Researcher: The target is a protein from Pseudomonadota with an SMP-30/gluconolactonase/LRE-like domain, and the binder is a 76-residue minibinder.

Target: MLSIDQLEFTGRELSRPECVLATRSGHLYTADARGGVAVIYPDGRTCLLAHRTESPWLIPNGIALMPDGTFLLAHLGNTSGGVFQLDGHGALKPFLEEVDGIPLPPTNFVGRDHKGNIWITVSTRQHPRHQAARADVADGFIVRIDEQGARIAAEGLGYTNECVVDPAGKHLFVNETFARRTSRFKLAENGTLTRTRNRHGVRPGRFS

Starting binder: MDDDDFDDDLSDEEFEELMELAERVRDFLLEKFGKDKPNIVKFQFSRDPDSNSRVVQIFKSNSSSNQIIKVTYELS

Predicted structure:
Amino acid sequence: MLSIDQLEFTGRELSRPECVLATRSGHLYTADARGGVAVIYPDGRTCLLAHRTESPWLIPNGIALMPDGTFLLAHLGNTSGGVFQLDGHGALKPFLEEVDGIPLPPTNFVGRDHKGNIWITVSTRQHPRHQAARADVADGFIVRIDEQGARIAAEGLGYTNECVVDPAGKHLFVNETFARRTSRFKLAENGTLTRTRNRHGVRPGRFS
Amino acid sequence: MDDDDFDDDLSDEEFEELMELAERVRDFLLEKFGKDKPNIVKFQFSRDPDSNSRVVQIFKSNSSSNQIIKVTYELS
């Protein structure tokens, strides 16, 4: 049985740490509402890597680490979304702002699978987003980026939150916050997703 | 060996077991520390060099304290 003695607390003065990346070296990286990523060292020291601007606009939610040491940040804006790339000096550039002719709505999550494919989730197409805070809205979707480019890989989701590809690369799991389920997709080598299973309840990642 | 690749050795059954563990950890933390948003659970796997046991580190954001909660669990 899990006990409170097993809990450790780390990081200092984090701002809205919506997503955590952990590395083998013991470094943690979190989304940070100050416009970037908080870096948490193994000893608990914390520093901020942020895009600094006179008119802050970036609302980081999901984050991913790229092989070159840059970060992808999902922008969960009030009316706009997208994925942006932050380098080690705080410079920010667009990574994906539209897909299949659709400007990205406020964007929830971005992740990399073991093969280097990028997965992006859009919670809802509703505007404002709170209109989707009910079980009967199912207009969320998942974007895949691979060598063939970016495309909508799945849709009809009930407030799409975090997703993860299993280590073998055979399944994708996605949390649907207001449908209160985790959907399981079979993932084909060509990137095709086929829904195979739902599980009601809380899955790894954000609870809402 | 690349420690990030350790996850790639998990069977479907082992992955499902770890997902269930993550759910129990989330439920425990929500009971102990309230239901504040946002909360993220993330896994990190390694092996203890002495025992060769697999170690899972589970991470959750704690918006009340602006920190990350880490739970370390040893798999047999």

Where does the binder sit?

Modeller: Its first helix lies against the target's N-terminus and the region around Phe173 and Arg199, while its third strand pairs with target residues Glu8 to Thr10. Every structure and every gain, loss or neutral effect here is a computational estimate, not a measurement.

Researcher: Does the design with D4V, E20D, V41D and Q57D lose affinity for the target?

Modeller: No, it is predicted to gain affinity and becomes the parent sequence. The binder shifts, its loop residue Val4 finds hydrophobic partners in target Leu21 and Leu65, and helix residue Asp20 forms a salt bridge with Arg199. These may outweigh placing Asp41 near the target's acidic Glu18, though no mutation can be credited alone.

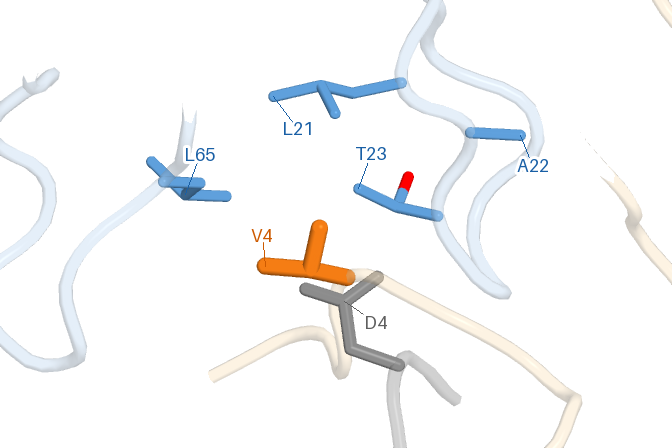
D4V near target Leu21 and Leu65, with the old side chain gray, the new one orange and target residues blue. The close-ups each come from a single predicted structure, whose polar contacts are dashed; the description keeps to bonds found in a majority of the models.

Researcher: Summarise the binding consequence of D5L, F15K, E16Y and I68N.

Modeller: Greatly reduced predicted binding, with no reliable placement of the binder. In the parent sequence, helix residue Phe15 rests against target Val164, Pro167 and Phe173, and strand residue Ile68 against Leu14 and Val20. Polar replacements probably suit these hydrophobic patches poorly.

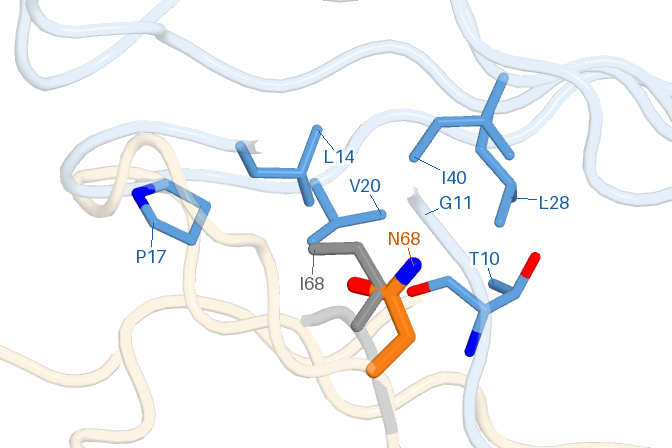
I68N near target Thr10, Leu14 and Val20.

Researcher: Were the binder to carry D7N, F28L and K70R, how would it fare?

Modeller: Likely better in the predictions, so all three carry forward. Leu28 keeps the helix against target Leu2 and Ser3, Arg70 preserves backbone pairing with Glu8, and Asn7 has no lasting partner. These contacts don't explain the gain, although the shifted binder also brings its Lys32 against target Ile4.

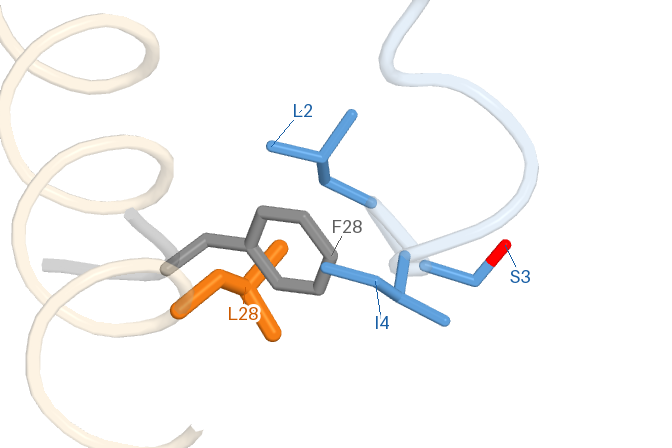
F28L beside target Leu2, Ser3 and Ile4.

Researcher: Does D8E cost affinity?

Modeller: No, predicted affinity rises, and this becomes the parent sequence. The binder's Asp8 only grazes target Asp166, whereas glutamate, one carbon longer, lies against His114. The neighbouring loop settles too, with binder Asp2 hydrogen-bonding to Thr23 and Ser25, so the benefit may be partly indirect.

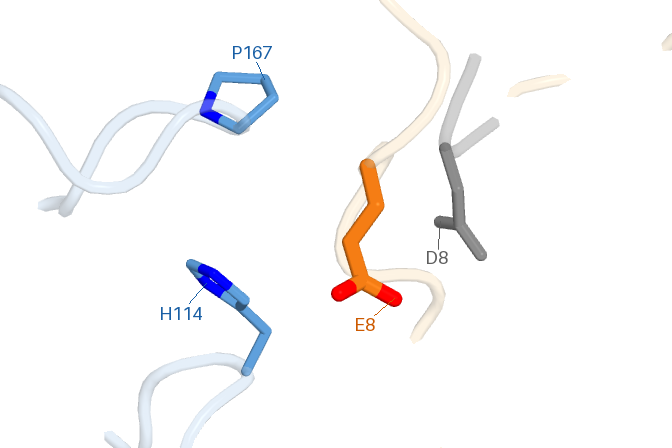
D8E near target His114 and Pro167.

Researcher: What do M1F, D20E and P38N do to binding?

Modeller: Predicted binding is about unchanged, and the parent sequence stays. Phe1 reaches target Thr177 and Phe178, Glu20 gives up the salt bridge to Arg199, and Asn38 makes no steady contact. Binder Asp12 pairs with Arg199 instead, so gains and losses may cancel.

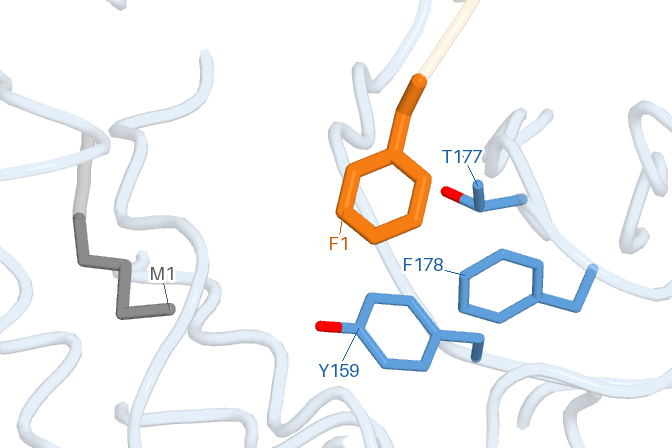
M1F near target Tyr159, Thr177 and Phe178.

Researcher: How would a design with R26L and L28R compare?

Modeller: Likely worse, by the predictions. Both lie in the binder's first helix. Position 26 loses its contact with target Val202, and position 28 trades Leu2 and Ser3 for Ile4. A charged arginine may fit that largely hydrophobic spot poorly, but either mutation could be responsible.

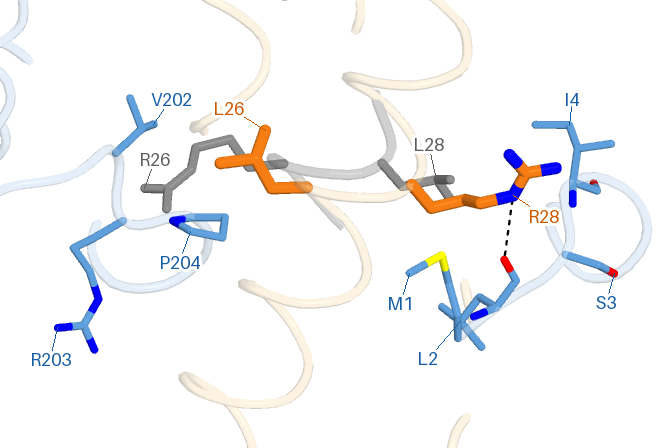
L28R and R26L with target Leu2, Ile4 and Val202.

Researcher: Is affinity lost with N7L, F15L and V71L?

Modeller: Yes, a loss is predicted. Binder Leu71 gains contact with target Leu2, Gln6 and Leu7, and position 7 does little either way. Leu15, however, leaves the Pro167 and Phe173 patch, suggesting that this position needs the broad aromatic ring as well as hydrophobicity.

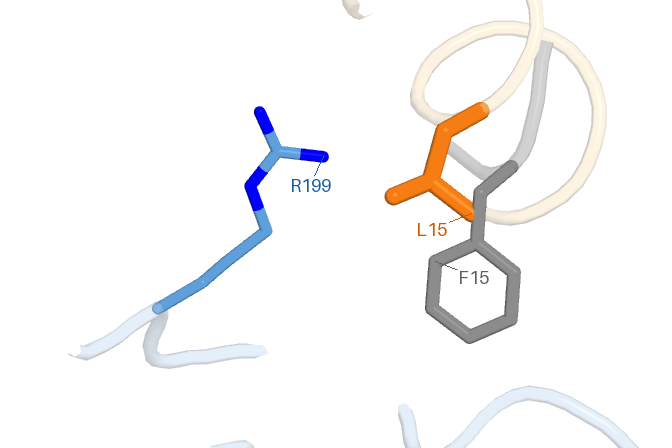
F15L with target Arg199.

Researcher: Sum up the effect of D3E, E23Q and I40L.

Modeller: Reduced predicted binding. Glu3 keeps the loop's backbone bond to target Arg24 but loses the salt bridge to Arg112. Neutral Gln23 cannot keep the helix's salt bridge to Arg199, and Leu40 leaves Asn175. Even conservative mutations can break charge pairs, which plausibly explains the decline.

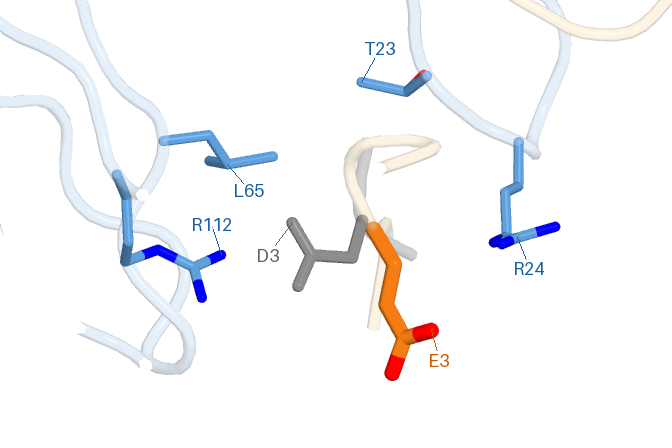
D3E near target Arg24 and Arg112.

Researcher: How would the binder fare with K37F?

Modeller: Far worse in the predictions. The binder's loop residue Lys37 forms a salt bridge with target Glu18, while phenylalanine finds no stable partner. The binder shifts and its distant Asp2 loses hydrogen bonds, so that charge pair probably helps position this parent sequence.

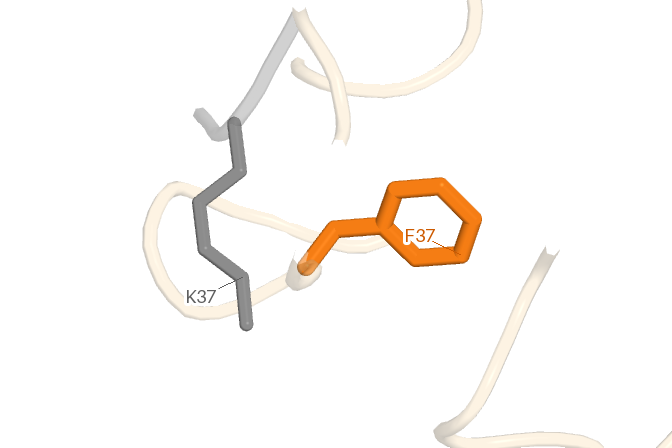
K37F, with no target residue close enough to draw.

Researcher: Does a design with F6S, R24V and K37I lose affinity?

Modeller: Yes, its predicted affinity falls. Binder Phe6 covers target Arg112, Asp113 and His114, and little serine loses those contacts. Ile37 again removes the salt bridge to Glu18. Val24 gains contact with target Leu2, apparently too little to compensate.

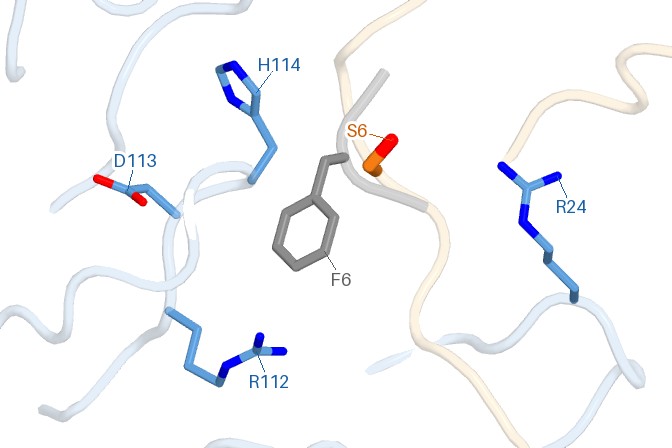
F6S with target Arg24, Arg112, Asp113 and His114.

Researcher: What is the consequence of M1I?

Modeller: Weaker predicted binding. The binder's Met1 has no regular partner, and isoleucine reaches target Leu65. But the binder moves, and its Asp2 lets go of Thr23 and the Ser25 backbone. That may be the cost, though Asp2 also loses contacts in the neutral design containing M1F.

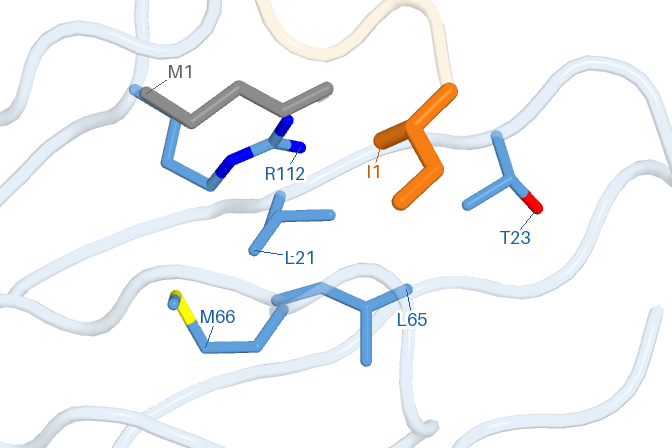
M1I near target Leu21, Thr23 and Leu65.

Researcher: Were the binder to carry F6R and L29I, how would it compare?

Modeller: It is expected to be far worse. Helix position 29 only brushes target Leu7 with either side chain. Arg6 abandons the Arg112 to His114 surface, perhaps repelled by Arg112, and the binder's Asp2 and Asp3 lose their backbone partner, Arg24.

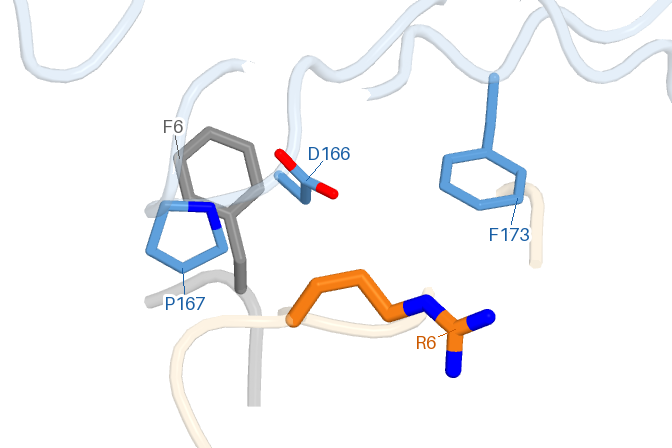
F6R with target Asp166, Pro167 and Phe173.

Researcher: Do K37G and S63G lower affinity?

Modeller: Yes, sharply in the predictions. Both binder loop residues engage target Glu18, Lys37 by a salt bridge and Ser63 by a hydrogen bond. Glycines offer neither and may loosen the loops. The binder shifts, and new contacts with Arg199 seem not to compensate.

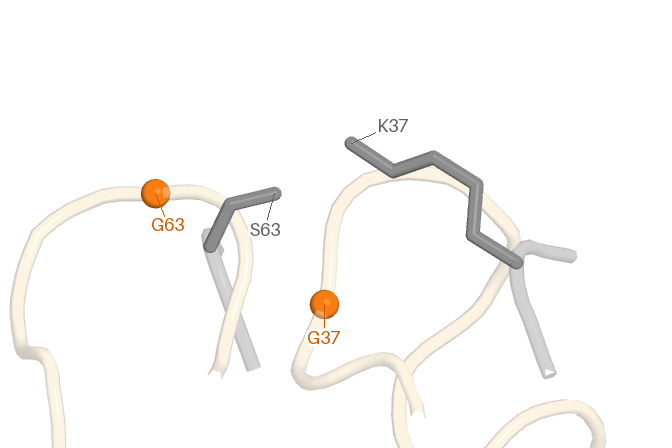
S63G and K37G, with no target residue within drawing range.

Researcher: Summarise the effect of L10Y, M19I and D36V.

Modeller: Much weaker predicted binding. The binder's Leu10 nestles against target Pro167, a contact the bulkier tyrosine loses. Helix position 19 moves from Arg199 to Arg206, and position 36 stays unengaged. The rearrangement also separates binder Glu8 from His114, so the damage may extend beyond the mutated sites.

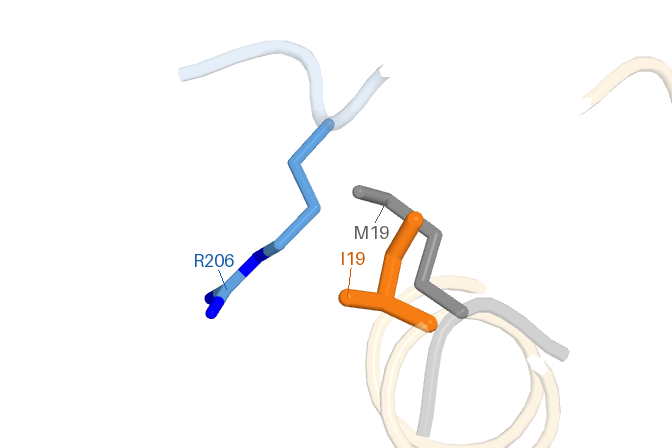
M19I beside target Arg206.

Researcher: How would a design with F59A and I69V fare?

Modeller: Likely better in the predictions, and it becomes the parent sequence. On the binder's second strand, Phe59 lies against target Val20, Ala22 and Leu28, whereas Ala59 sits by Pro17, Glu18 and Cys19. Val69 keeps its contacts with Leu7 and Phe9. Smaller side chains may let the strands reseat, as binder Asn39 now hydrogen-bonds to Glu18 and Lys42 to Asn108.

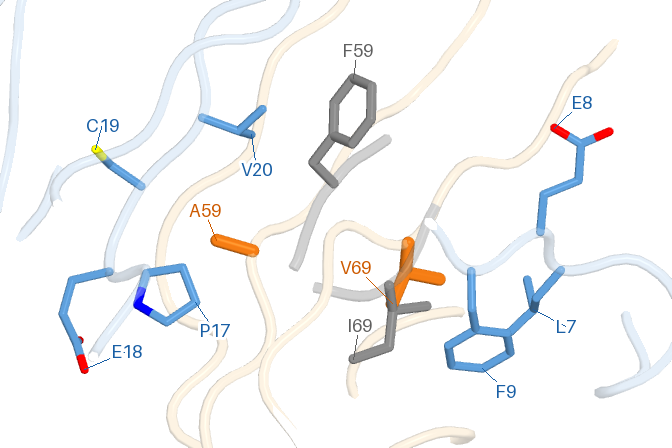
F59A and I69V with target Leu7, Phe9, Pro17, Glu18 and Cys19.

Researcher: Is affinity lost with D5L, L10M and V25A?

Modeller: Yes, a large loss is predicted. Binder Leu5 gains backbone pairing with target Ala22, but Met10 leaves Pro167 and the shorter Ala25 hardly reaches Leu7. Binder Phe6 also slips off Arg112 and Asp113. The lost packing probably outweighs the new pairing.

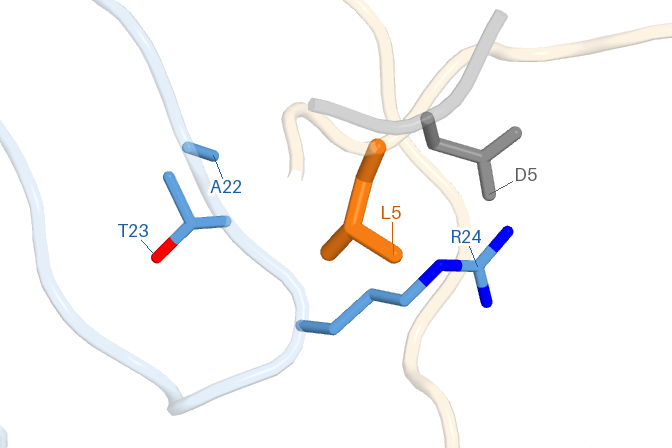
D5L beside target Ala22, Thr23 and Arg24.

Researcher: What do D3V, F6W, D41P and Q44E do to binding?

Modeller: They greatly reduce predicted binding. Val3 exchanges its bonds to target Arg24 and Arg112 for contact with Thr23 and Leu65, and Trp6 moves to Arg24. Pro41, lacking a backbone NH and a polar side chain, loses hydrogen bonds to Asn175 and Asn161. Strand residue Glu44 keeps Ala22 but leaves Val20 and Leu21. Any of these could contribute.

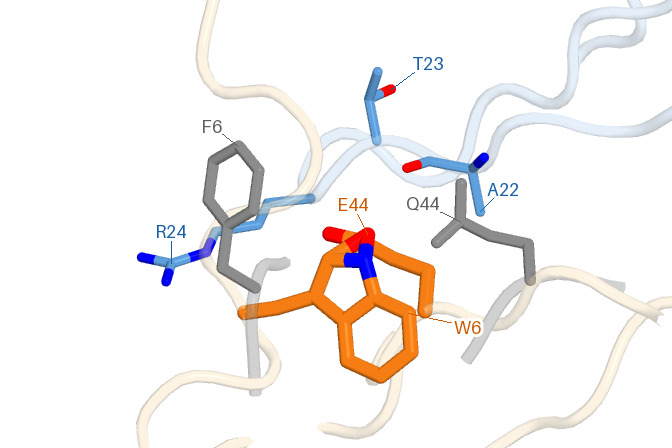
Q44E and F6W near target Ala22, Thr23 and Arg24.

Researcher: Which design is best overall?

Modeller: The one combining D4V, D7N, D8E, E20D, F28L, V41D, Q57D, F59A, I69V and K70R. It is predicted to bind far better than the start, with a confidently modelled interface.

Its sequence: MDDVDFNEDLSDEEFEELMDLAERVRDLLLEKFGKDKPNIDKFQFSRDPDSNSRVVDIAKSNSSSNQIVRVTYELS

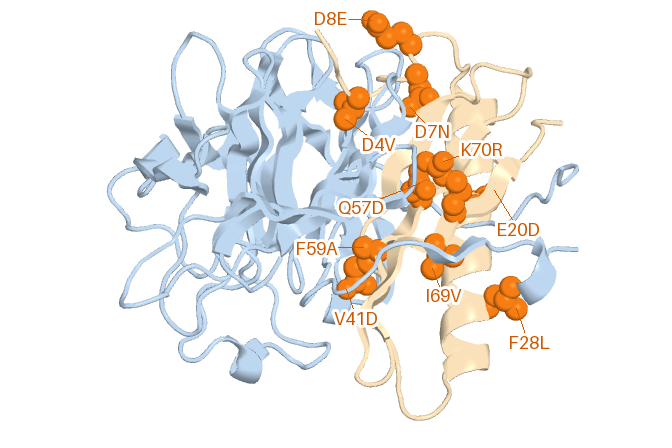
The final complex, with the target pale blue, the binder pale orange and side chains that differ from the start as orange spheres.

Researcher: What does this target want from a binder?

Modeller: The predictions favor phenylalanine at binder positions 6 and 15, against the target's His114 and Phe173 patches. They favor aliphatic side chains at 4, 10, 25, 28 and 68, and small ones at 59 and 69 as a pair, with the third strand's backbone paired to target Glu8 and Thr10.

Among polar contacts, they favor binder Asp2 by target Thr23 and Ser25, Asp3 by Arg112, Glu8 by His114, Asp41 by Asn161, and acidic helix residues facing Arg199. Target Glu18 appears to want a partner, Lys37 in earlier designs and Asn39 in the final one.

Most mutations come in groups, so these preferences are largely inferred. The clearest things to avoid are replacing Phe6 or Phe15, putting polar groups on hydrophobic patches, and giving up salt bridges or hydrogen bonds for an isolated hydrophobic contact.